# Nanobody design against a cyclophilin TM1367-like domain-containing protein

Target sequence: MVETKILIDFEDIGIVECTLSDENNPRTYAAVLSRIPFESRANTWGAEIYFDTPITASIENSKKKVNIGDVAYWPPGKALCLFFGPTLASKGSEPVAASPVNVIGKVTKNIDVLSKVKDGTRLMVRFT

Starting nanobody, numbered sequentially along the chain: EVQLVESGGGLVQAGGSLRLSCVASGISVSSSVMAWYRQPPGNERDWVATIKKRGTNYADSVKGRFTVSRDNAKNTLYLQMNSLEPEDTATYYCWDAFRDIWGQGTLVTVSS

This is the structural model for those sequences.
């Protein structure tokens, strides 16, 4: 298992730290790291932030039911997703993705920043 | 009730063009993430194209030949397919990501 720390800097709002690992989705993990750093713009979907990436990856070991704090890649949208509570697909308190996602890590610091992020917020994904 | 209805499929010769439509009801196409998938005969359903609030994405096999778009006034998603090849023969489905709703599909047959 290999781990890598990254930062997601939401302009004028705050910075979250994520720890990514190759444990569950090693090909997606490698693909994501190969394109850092990059800029994007946030989208919200309940208690989920997602944003476009320059990353291409296929379905790997994907799932729809995820955990609070999960960082995942969503192939149909070429997007990274940050889950911090129930989404509009959720039936209860746990986050549910719109379709299967490749989980590659967790938000490990400042998860509360995500609740302040709005549609269109500029962001930068970078190494620590 | 959310419904998606595809149309515009048919028989076309290789090199030809076709435009598929997906009329939505019960949702707004402008506020959702929507995609086109296709199922070749005897095969699994394959991703083709996605349209998001910001941007579009395409499978490598269709990049440069297919264009996904939407008309908000008609609440309709389109797939413009150019330079069609026999390998593009499939039933084409539209999908609303946020509600996990599929249409019934429209058959496209590309003859050589």
């Amino acid at each position: 298992m290999v781990e890598t720390k990254i930062l997601i800097d939401f302009e004028d709002i705050g910075i979250v730290e994520c720890t990514l690992s190759d444990e569950n989705n090693p090909r997606t993990y490698a693909a994501v790291l190969s394109r850092i750093p990059f800029e994007s713009r946030a989208n919200t979907w309940g208690a989920e932030i997602y944003f476009d990436t320059p990353i291409t990856a296929s379905i790997e070991n994907s799932k729809k039911k995820v955990n609070i704090g999960d960082v995942a890649y969503w192939p149909p949208g070429k997007a990274l997703c940050l889950f911090f509570g129930p989404t509009l697909a959720s039936k209860g308190s746990e986050p549910v993705a719109a379709s299967p996602v490749n989980v590659i890590g967790k938000v490990t610091k400042n998860i509360d920043v995500l609740s302040k992020v709005k549609d269109g917020t500029r962001l930068m994904v970078r190494f620590t | 009730e959310v419904q998606l209805v595809e149309s515009g499929g048919g028989l076309v010769q290789a090199g030809g063009s076709l435009r598929l439509s997906c009329v939505a009801s019960g949702i707004s196409v402008s506020s959702s993430v929507m995609a086109w998938y296709r199922q070749p005969p005897g095969n699994e359903r394959d991703w083709v194209a996605t349209i998001k609030k910001r941007g579009t994405n395409y499978a490598d096999s269709v990049k440069g030949r297919f264009t996904v778009s939407r008309d908000n006034a008609k609440n309709t998603l389109y797939l413009q397919m150019n330079s069609l090849e026999p390998e593009d023969t499939a039933t084409y489905y539209c999908w609303d990501a946020f509600r996990d709703i599929w249409g019934q599909g429209t058959l496209v047959t590309v003859s050589s």

All structures and effects on binding described here were computed, and none was measured in an experiment.

## 1. Thr50 to Val

Relative to the starting design, the first template, replacing Thr50 with Val in CDR2 was predicted to disfavor complex formation. Thr50 had rested against target Pro76 and hydrogen-bonded to its backbone. Val is similar in shape but lacks the hydroxyl, which may have mattered in this template. The variant had no reliable pose.

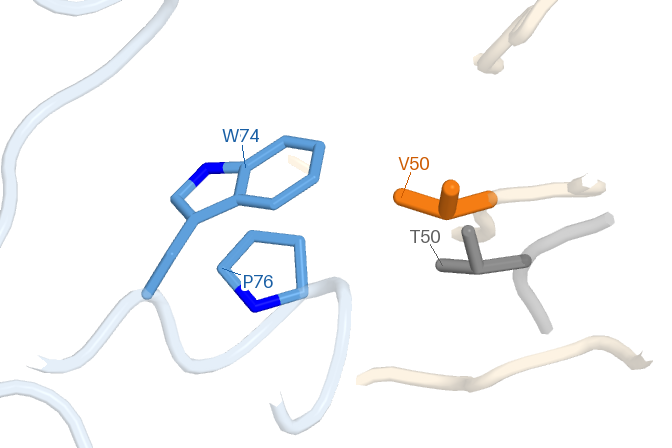
Thr50 to Val near target Trp74 and Pro76, with the old side chain gray, the new one orange and target residues blue. Throughout, dashed lines are the polar contacts of just the one model drawn; some don't hold up in repeat predictions, and the text doesn't count them.

## 2. Val33 to Ala, Lys52 to His and Asn57 to His

These three replacements weakened predicted binding. In the template, Val33 of CDR1 touched target Trp74. In CDR2, Lys52 formed a salt bridge with target Asp52 and a hydrogen bond to the target's Gly77 backbone, while Asn57 lay against target Lys78. His is shorter than Lys and mostly uncharged, but no dependable pose emerged and no single replacement could be blamed.

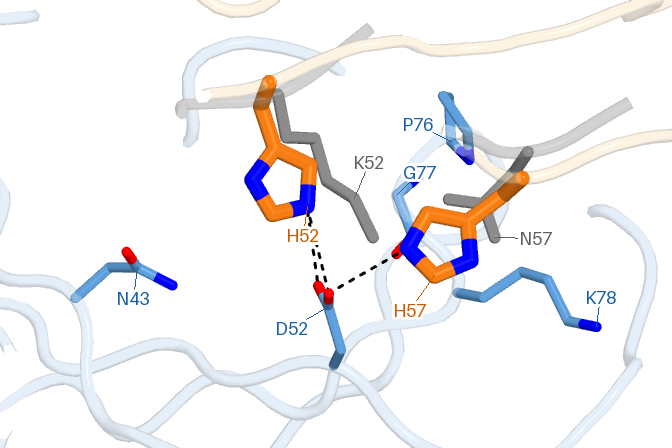
Asn57 to His and Lys52 to His, with target Asn43, Asp52, Pro76, Gly77 and Lys78.

## 3. Thr50 to Val, Arg54 to Leu and Asp100 to Arg

Per the model, this combination probably impaired recognition of the target. It removed the side chains behind three polar contacts: Thr50 to the target's Pro76 backbone, Arg54 of CDR2 to target Asn43, and Asp100 of CDR3 to target Lys64. The last was a salt bridge, so Arg may have introduced repulsion. The placement was uncertain, and the effects could not be separated.

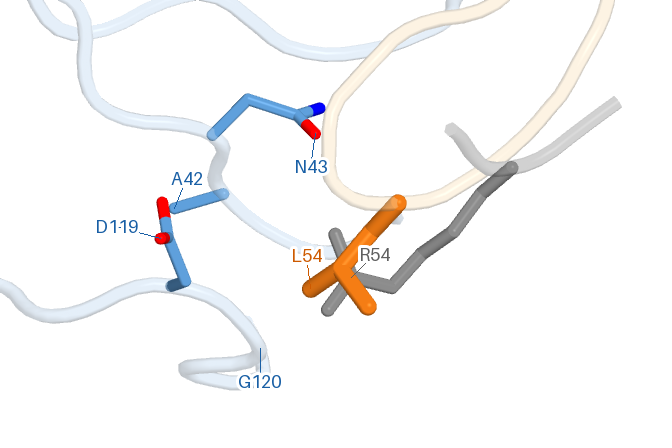
Arg54 to Leu, with target Ala42, Asn43, Asp119 and Gly120.

## 4. Arg54 to Leu

Arg54 to Leu alone was a regression from the template in computed binding. Leu cannot make the hydrogen bond that Arg formed with target Asn43, and a hydrophobic side chain may have suited that polar spot poorly. The model found no convincing pose.

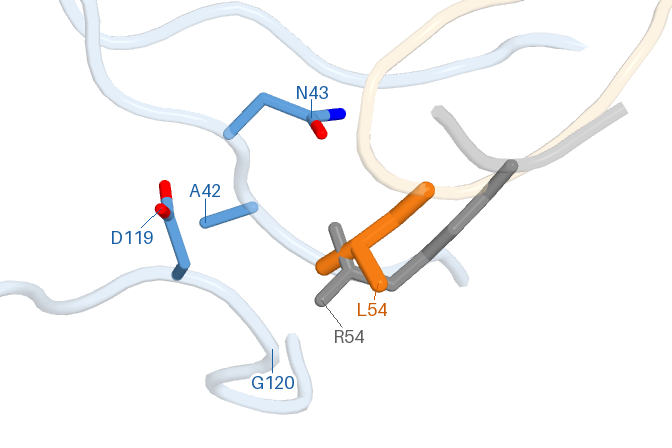
Arg54 to Leu near target Asn43, with Ala42, Asp119 and Gly120 also drawn.

## 5. Val33 to Tyr

Carrying Tyr in place of Val33, the binder was predicted to bind less well than the template. Val had made a nonpolar contact with target Trp74. The large, rigid ring of Tyr may not have fitted there, although the pose was too uncertain to confirm this.

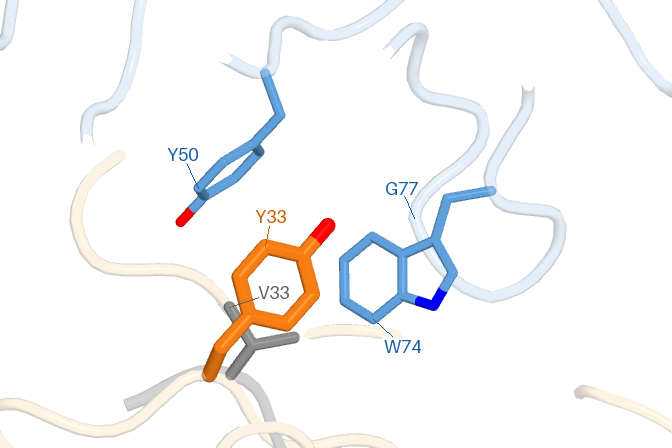
Val33 to Tyr, with target Tyr50, Trp74 and Gly77.

## 6. Thr50 to Ile

Relative to the template, Thr50 to Ile seemed in the model to disfavor complex formation. Like Val, Ile gave up the hydroxyl that bonded to the target's Pro76 backbone, and it also added bulk. Again there was no trustworthy pose, and the starting design remained the template.

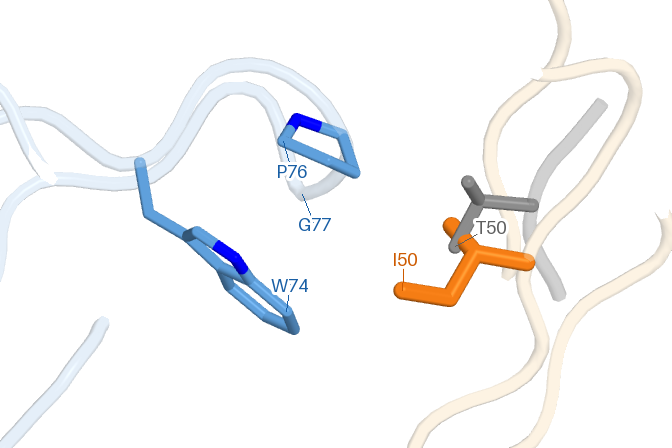
Thr50 to Ile, with target Trp74, Pro76 and Gly77.

## 7. Ser32 to Gly, Thr50 to Val and Phe98 to Gln

Together, these replacements greatly strengthened predicted binding, and the variant became the template. Position 32 in CDR1 had no steady target contact before or after. Val50 still rested on target Pro76, without the hydrogen bond. In CDR3, Phe98 had lain against target Trp45, whereas Gln98 only grazed target Leu88.

The binder also shifted. Framework Tyr37 now touched and hydrogen-bonded to target Ser99, and Asn57 gained a hydrogen bond to the target's Pro75 backbone. Val33 lost its packing against target Trp74, Trp95 its contact with target Ser99, and Lys53 its salt bridge with target Asp119. Since Val50 alone had been unfavorable, the gain apparently required one or both of the other replacements, perhaps because they allowed the new pose.

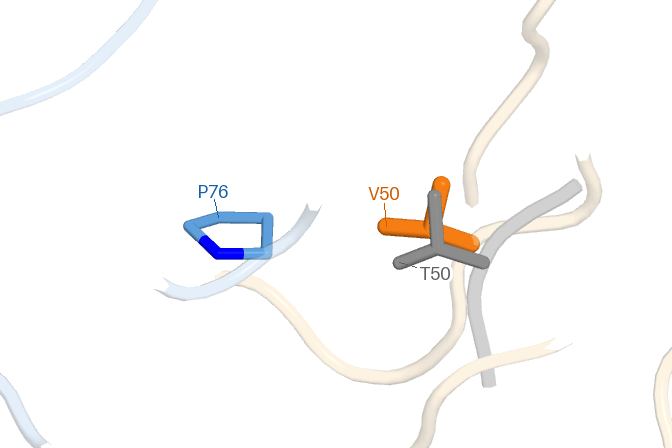
Thr50 to Val beside target Pro76.

## 8. Asp100 to Glu

Per the model, Asp100 to Glu probably impaired recognition. In the new template, Asp100 nestled against target Trp45, Leu88 and Ala89. The longer Glu instead formed a salt bridge with target Lys64, and the pose moved. Val33 regained target Trp74, but Tyr37 lost both interactions with target Ser99, and Asn57 no longer lay against target Lys78. The salt bridge apparently did not repay those losses.

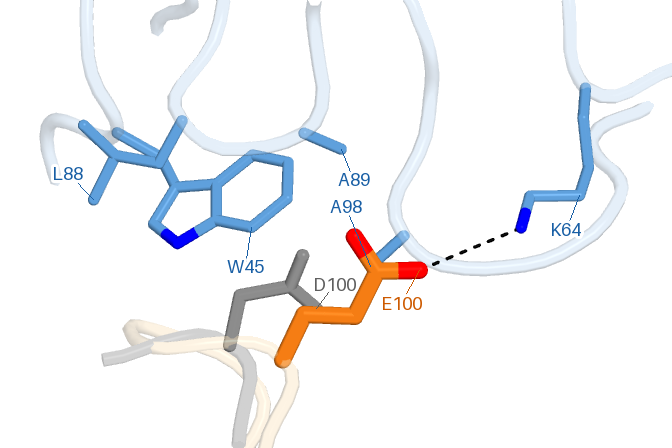
Asp100 to Glu, with target Trp45, Lys64, Leu88, Ala89 and Ala98.

## 9. Ala97 to Val

Ala97 to Val in CDR3 was a large regression in computed binding. Ala97 had hydrogen-bonded to target Trp45 through its own backbone. Val branches at the beta carbon, next to the backbone, and may have strained the loop that presented this bond. No reliable pose was available to check this.

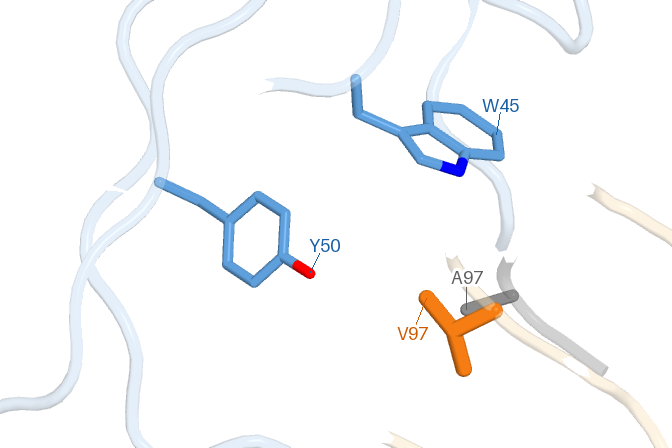
Ala97 to Val, with target Trp45 and Tyr50.

## 10. Lys52 to Asp

Carrying Asp in place of Lys52, the binder was severely impaired in predicted binding and could not be placed with confidence. Lys had paired with target Asp52 and donated a hydrogen bond to the target's Gly77 backbone. Asp can do neither, and its negative charge was probably repelled by the target's carboxylate.

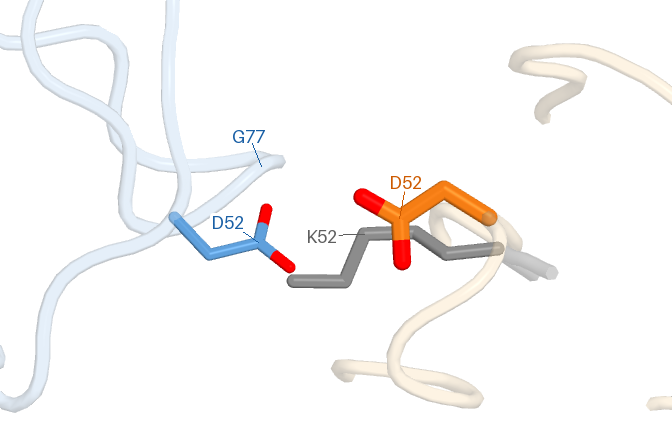
Lys52 to Asp, laid onto the template's pose, with target Asp52 and Gly77.

## 11. Asp100 to Thr

Relative to the template, Asp100 to Thr was predicted to strongly disfavor complex formation. Thr kept the contact with target Trp45 but exchanged target Leu88 and Ala89 for Ala98. Val33 gained packing against target Trp74 and Lys52 against target Gly77, while Tyr37 lost its packing against target Ser99. These modest changes did not explain so large a drop, though the lost charge or altered shape may have contributed.

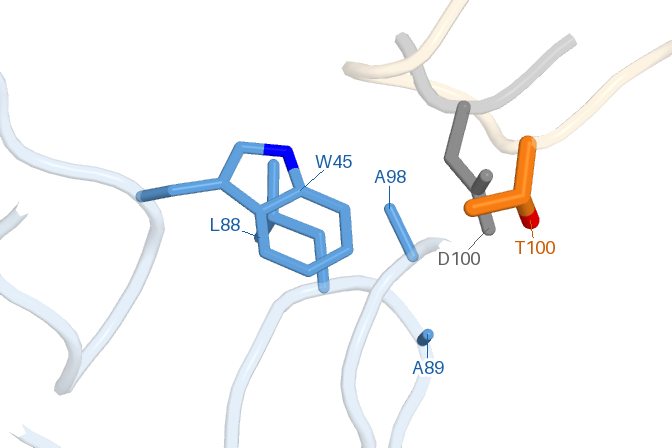
Asp100 to Thr, with target Trp45, Leu88, Ala89 and Ala98.

## 12. Lys52 to Ser, Asn57 to Trp and Trp95 to Ile

This set greatly weakened predicted binding and left no dependable pose. It removed Lys52's bonds to target Asp52 and Gly77, Asn57's hydrogen bonds to the target backbone at Pro75 and Pro76, and the CDR3 Trp95 ring that lay against target Trp74 and Ala98. Any of these losses could have been responsible.

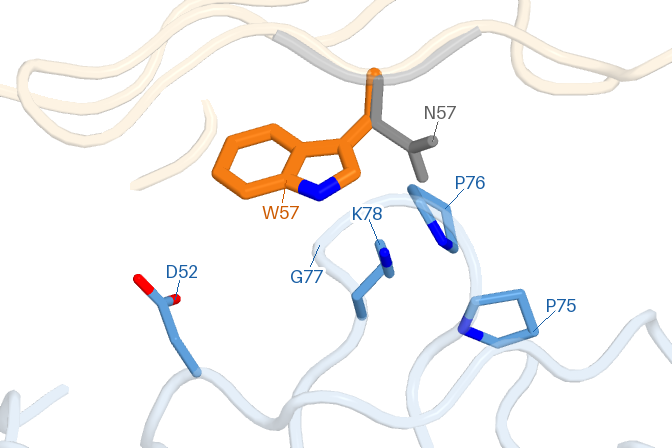
Asn57 to Trp, laid onto the template's pose, with target Asp52, Pro75, Pro76, Gly77 and Lys78.

## 13. Trp95 to Ile

Per the model, Trp95 to Ile alone probably caused a major loss of recognition. The pose was again uncertain. Ile is hydrophobic but lacks the broad, flat face with which Trp covered target Trp74 and Ala98, suggesting that size and shape mattered here.

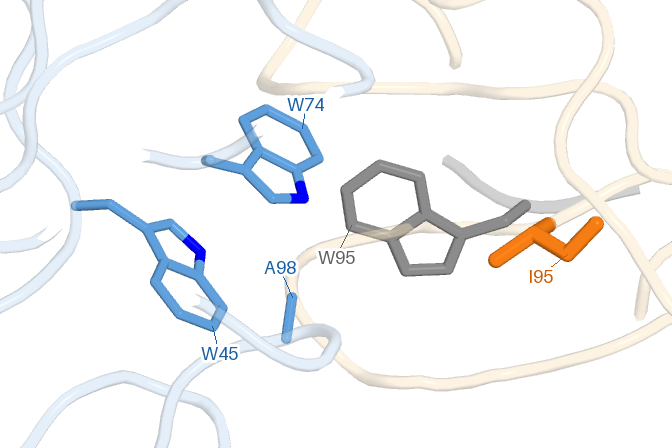
Trp95 to Ile, with target Trp45, Trp74 and Ala98.

## 14. Ala97 to Ile

Ala97 to Ile was a step back from the template in computed binding, though a smaller one than Val. Ile kept the backbone hydrogen bond to target Trp45 and added a contact with target Trp74, so the contacts did not explain the decline. Beta branching may again have carried a cost, partly offset by the extra packing.

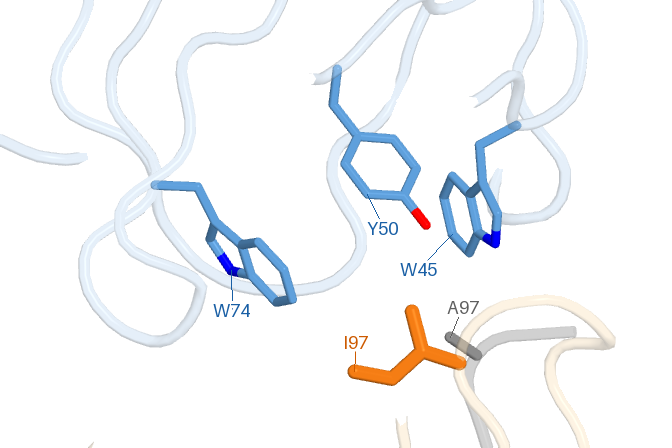
Ala97 to Ile, with target Trp45, Tyr50 and Trp74.

## 15. Arg54 to Gly

Carrying Gly in place of Arg54, the binder improved in predicted binding and became the template. Arg54 had bonded to target Asn43 in the starting design, but by now had no steady target contact, and neither did Gly. The contacts therefore offered no explanation, although Gly may have eased the CDR2 turn.

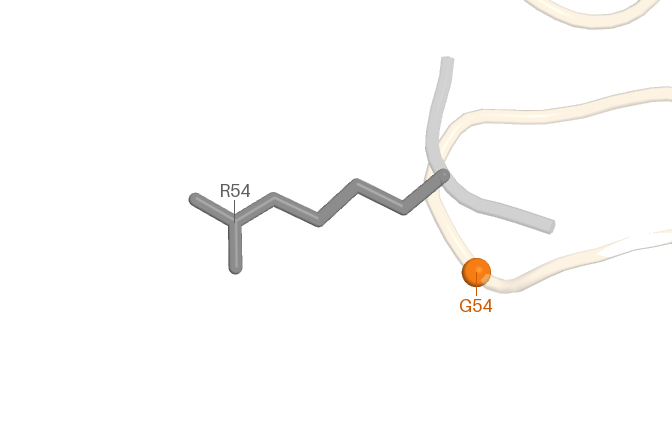
Arg54 to Gly, with no target residue close enough to be drawn.

## 16. Asp100 to Phe

Relative to the template, Asp100 to Phe seemed in the model to strongly disfavor complex formation. Asp had touched target Trp45 and Leu88, and Phe reached both of these plus target Ala89 and Ala98. The wider contact did not account for the outcome. Taken with Glu and Thr, it suggested that the site preferred a side chain both short and acidic.

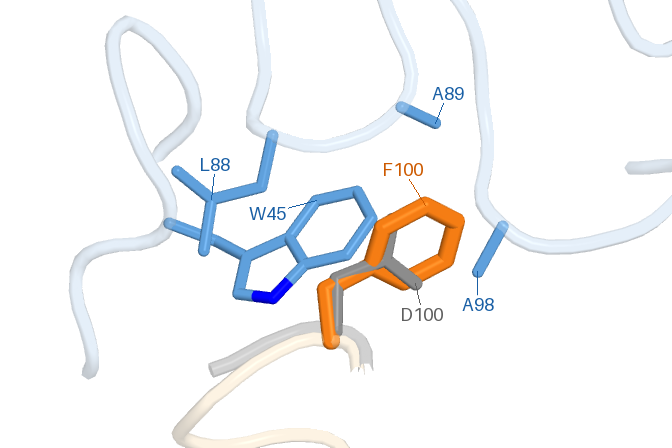
Asp100 to Phe, with target Trp45, Leu88, Ala89 and Ala98.

## 17. Asn57 to Arg

Asn57 to Arg sharply weakened predicted binding, and no convincing pose remained. The compact Asn amide had hydrogen-bonded to the target backbone at Pro75 and Pro76 while lying against target Lys78. Arg was probably too long to reproduce that geometry, and may have been repelled by the lysine.

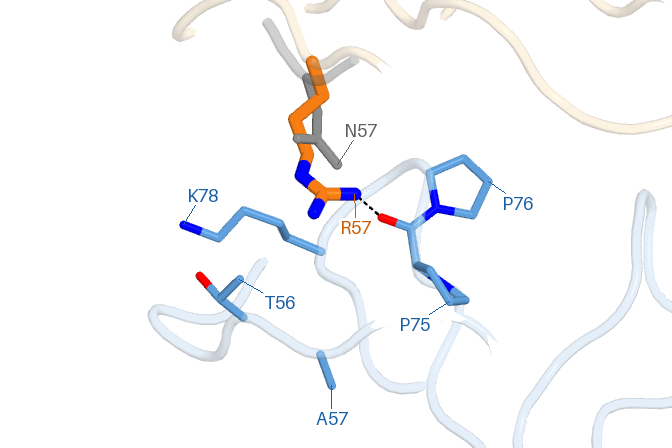
Asn57 to Arg, with target Thr56, Ala57, Pro75, Pro76 and Lys78.

## 18. Val33 to Leu

Per the model, Val33 to Leu probably enhanced recognition by a wide margin, and the variant became the template. Val had only brushed target Tyr50 and Trp74, whereas Leu settled against Trp74. Its extra reach plausibly closed a hydrophobic gap without the bulk of the Tyr tried earlier.

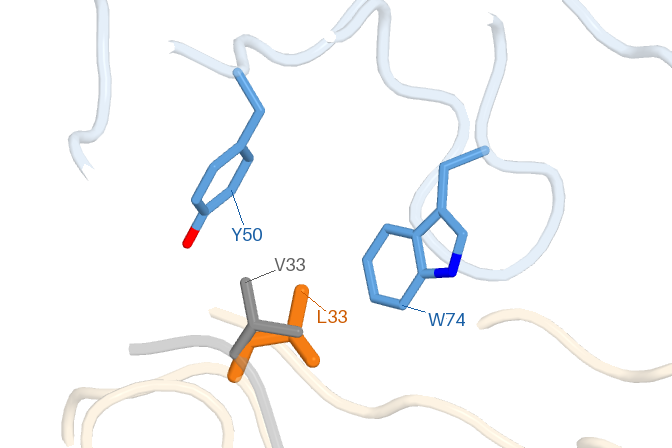
Val33 to Leu, with target Tyr50 and Trp74.

## 19. Ala97 to Gln

Ala97 to Gln left computed binding about level with the template and was not carried forward. Gln kept the backbone hydrogen bond to target Trp45 and added one to target Tyr50, for no clear gain. Its tolerance fitted the idea that beta branching, more than size, had hampered Val and Ile.

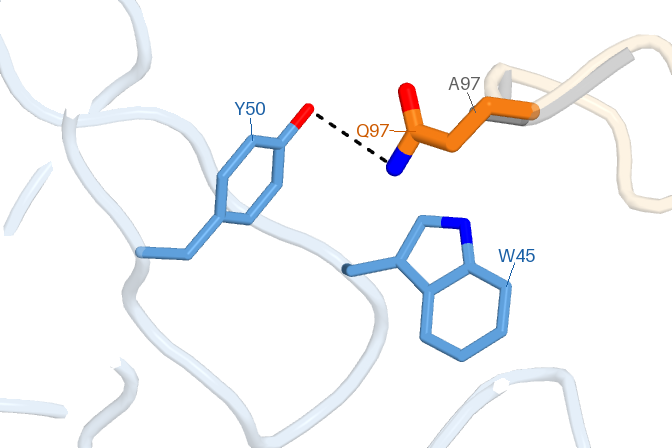
Ala97 to Gln, with target Trp45 and Tyr50.

## Final design and what the predictions favor

The best design was variant 18, which carried Ser32 to Gly, Val33 to Leu, Thr50 to Val, Arg54 to Gly and Phe98 to Gln. It was predicted to bind far better than the starting design, with a confidently modelled interface.

Final sequence: EVQLVESGGGLVQAGGSLRLSCVASGISVSSGLMAWYRQPPGNERDWVAVIKKGGTNYADSVKGRFTVSRDNAKNTLYLQMNSLEPEDTATYYCWDAQRDIWGQGTLVTVSS

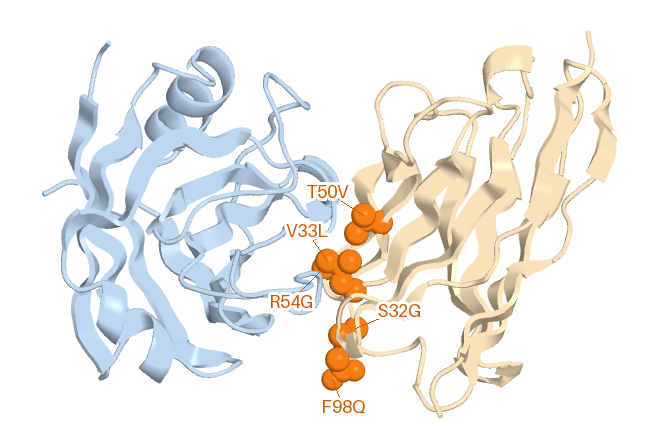
The final complex, with the target pale blue, the binder pale orange and side chains that differ from the start as orange spheres.

The predictions favored covering the target's exposed rings with well-fitted hydrophobic side chains. Binder Leu33 met target Trp74, and the large aromatic Trp95 spanned target Trp45, Trp74 and Ala98. Binder Trp47 and Val50 rested on target Pro76, although Val50 was favored only alongside Gly32 and Gln98.

The favored polar contacts were a positive Lys52 facing target Asp52 and the Gly77 backbone, and a compact Asn57 bonding to the target backbone at Pro75 and Pro76. Framework Tyr37 and Asp60 added hydrogen bonds to target Ser99 and Ser58, respectively, but were never varied. In CDR3, the model preferred Ala or Gln at position 97, whose backbone bonded to target Trp45, and Asp at position 100, beside target Trp45 and Leu88. Binder position 54 needed no target contact in the final pose and did better as Gly.

On the binder, the predictions argued against Tyr at position 33, a negative charge at 52, Arg at 57, a smaller aliphatic residue at 95, beta branching at 97 and every replacement tried at 100. Added contacts alone did not reliably improve predicted binding.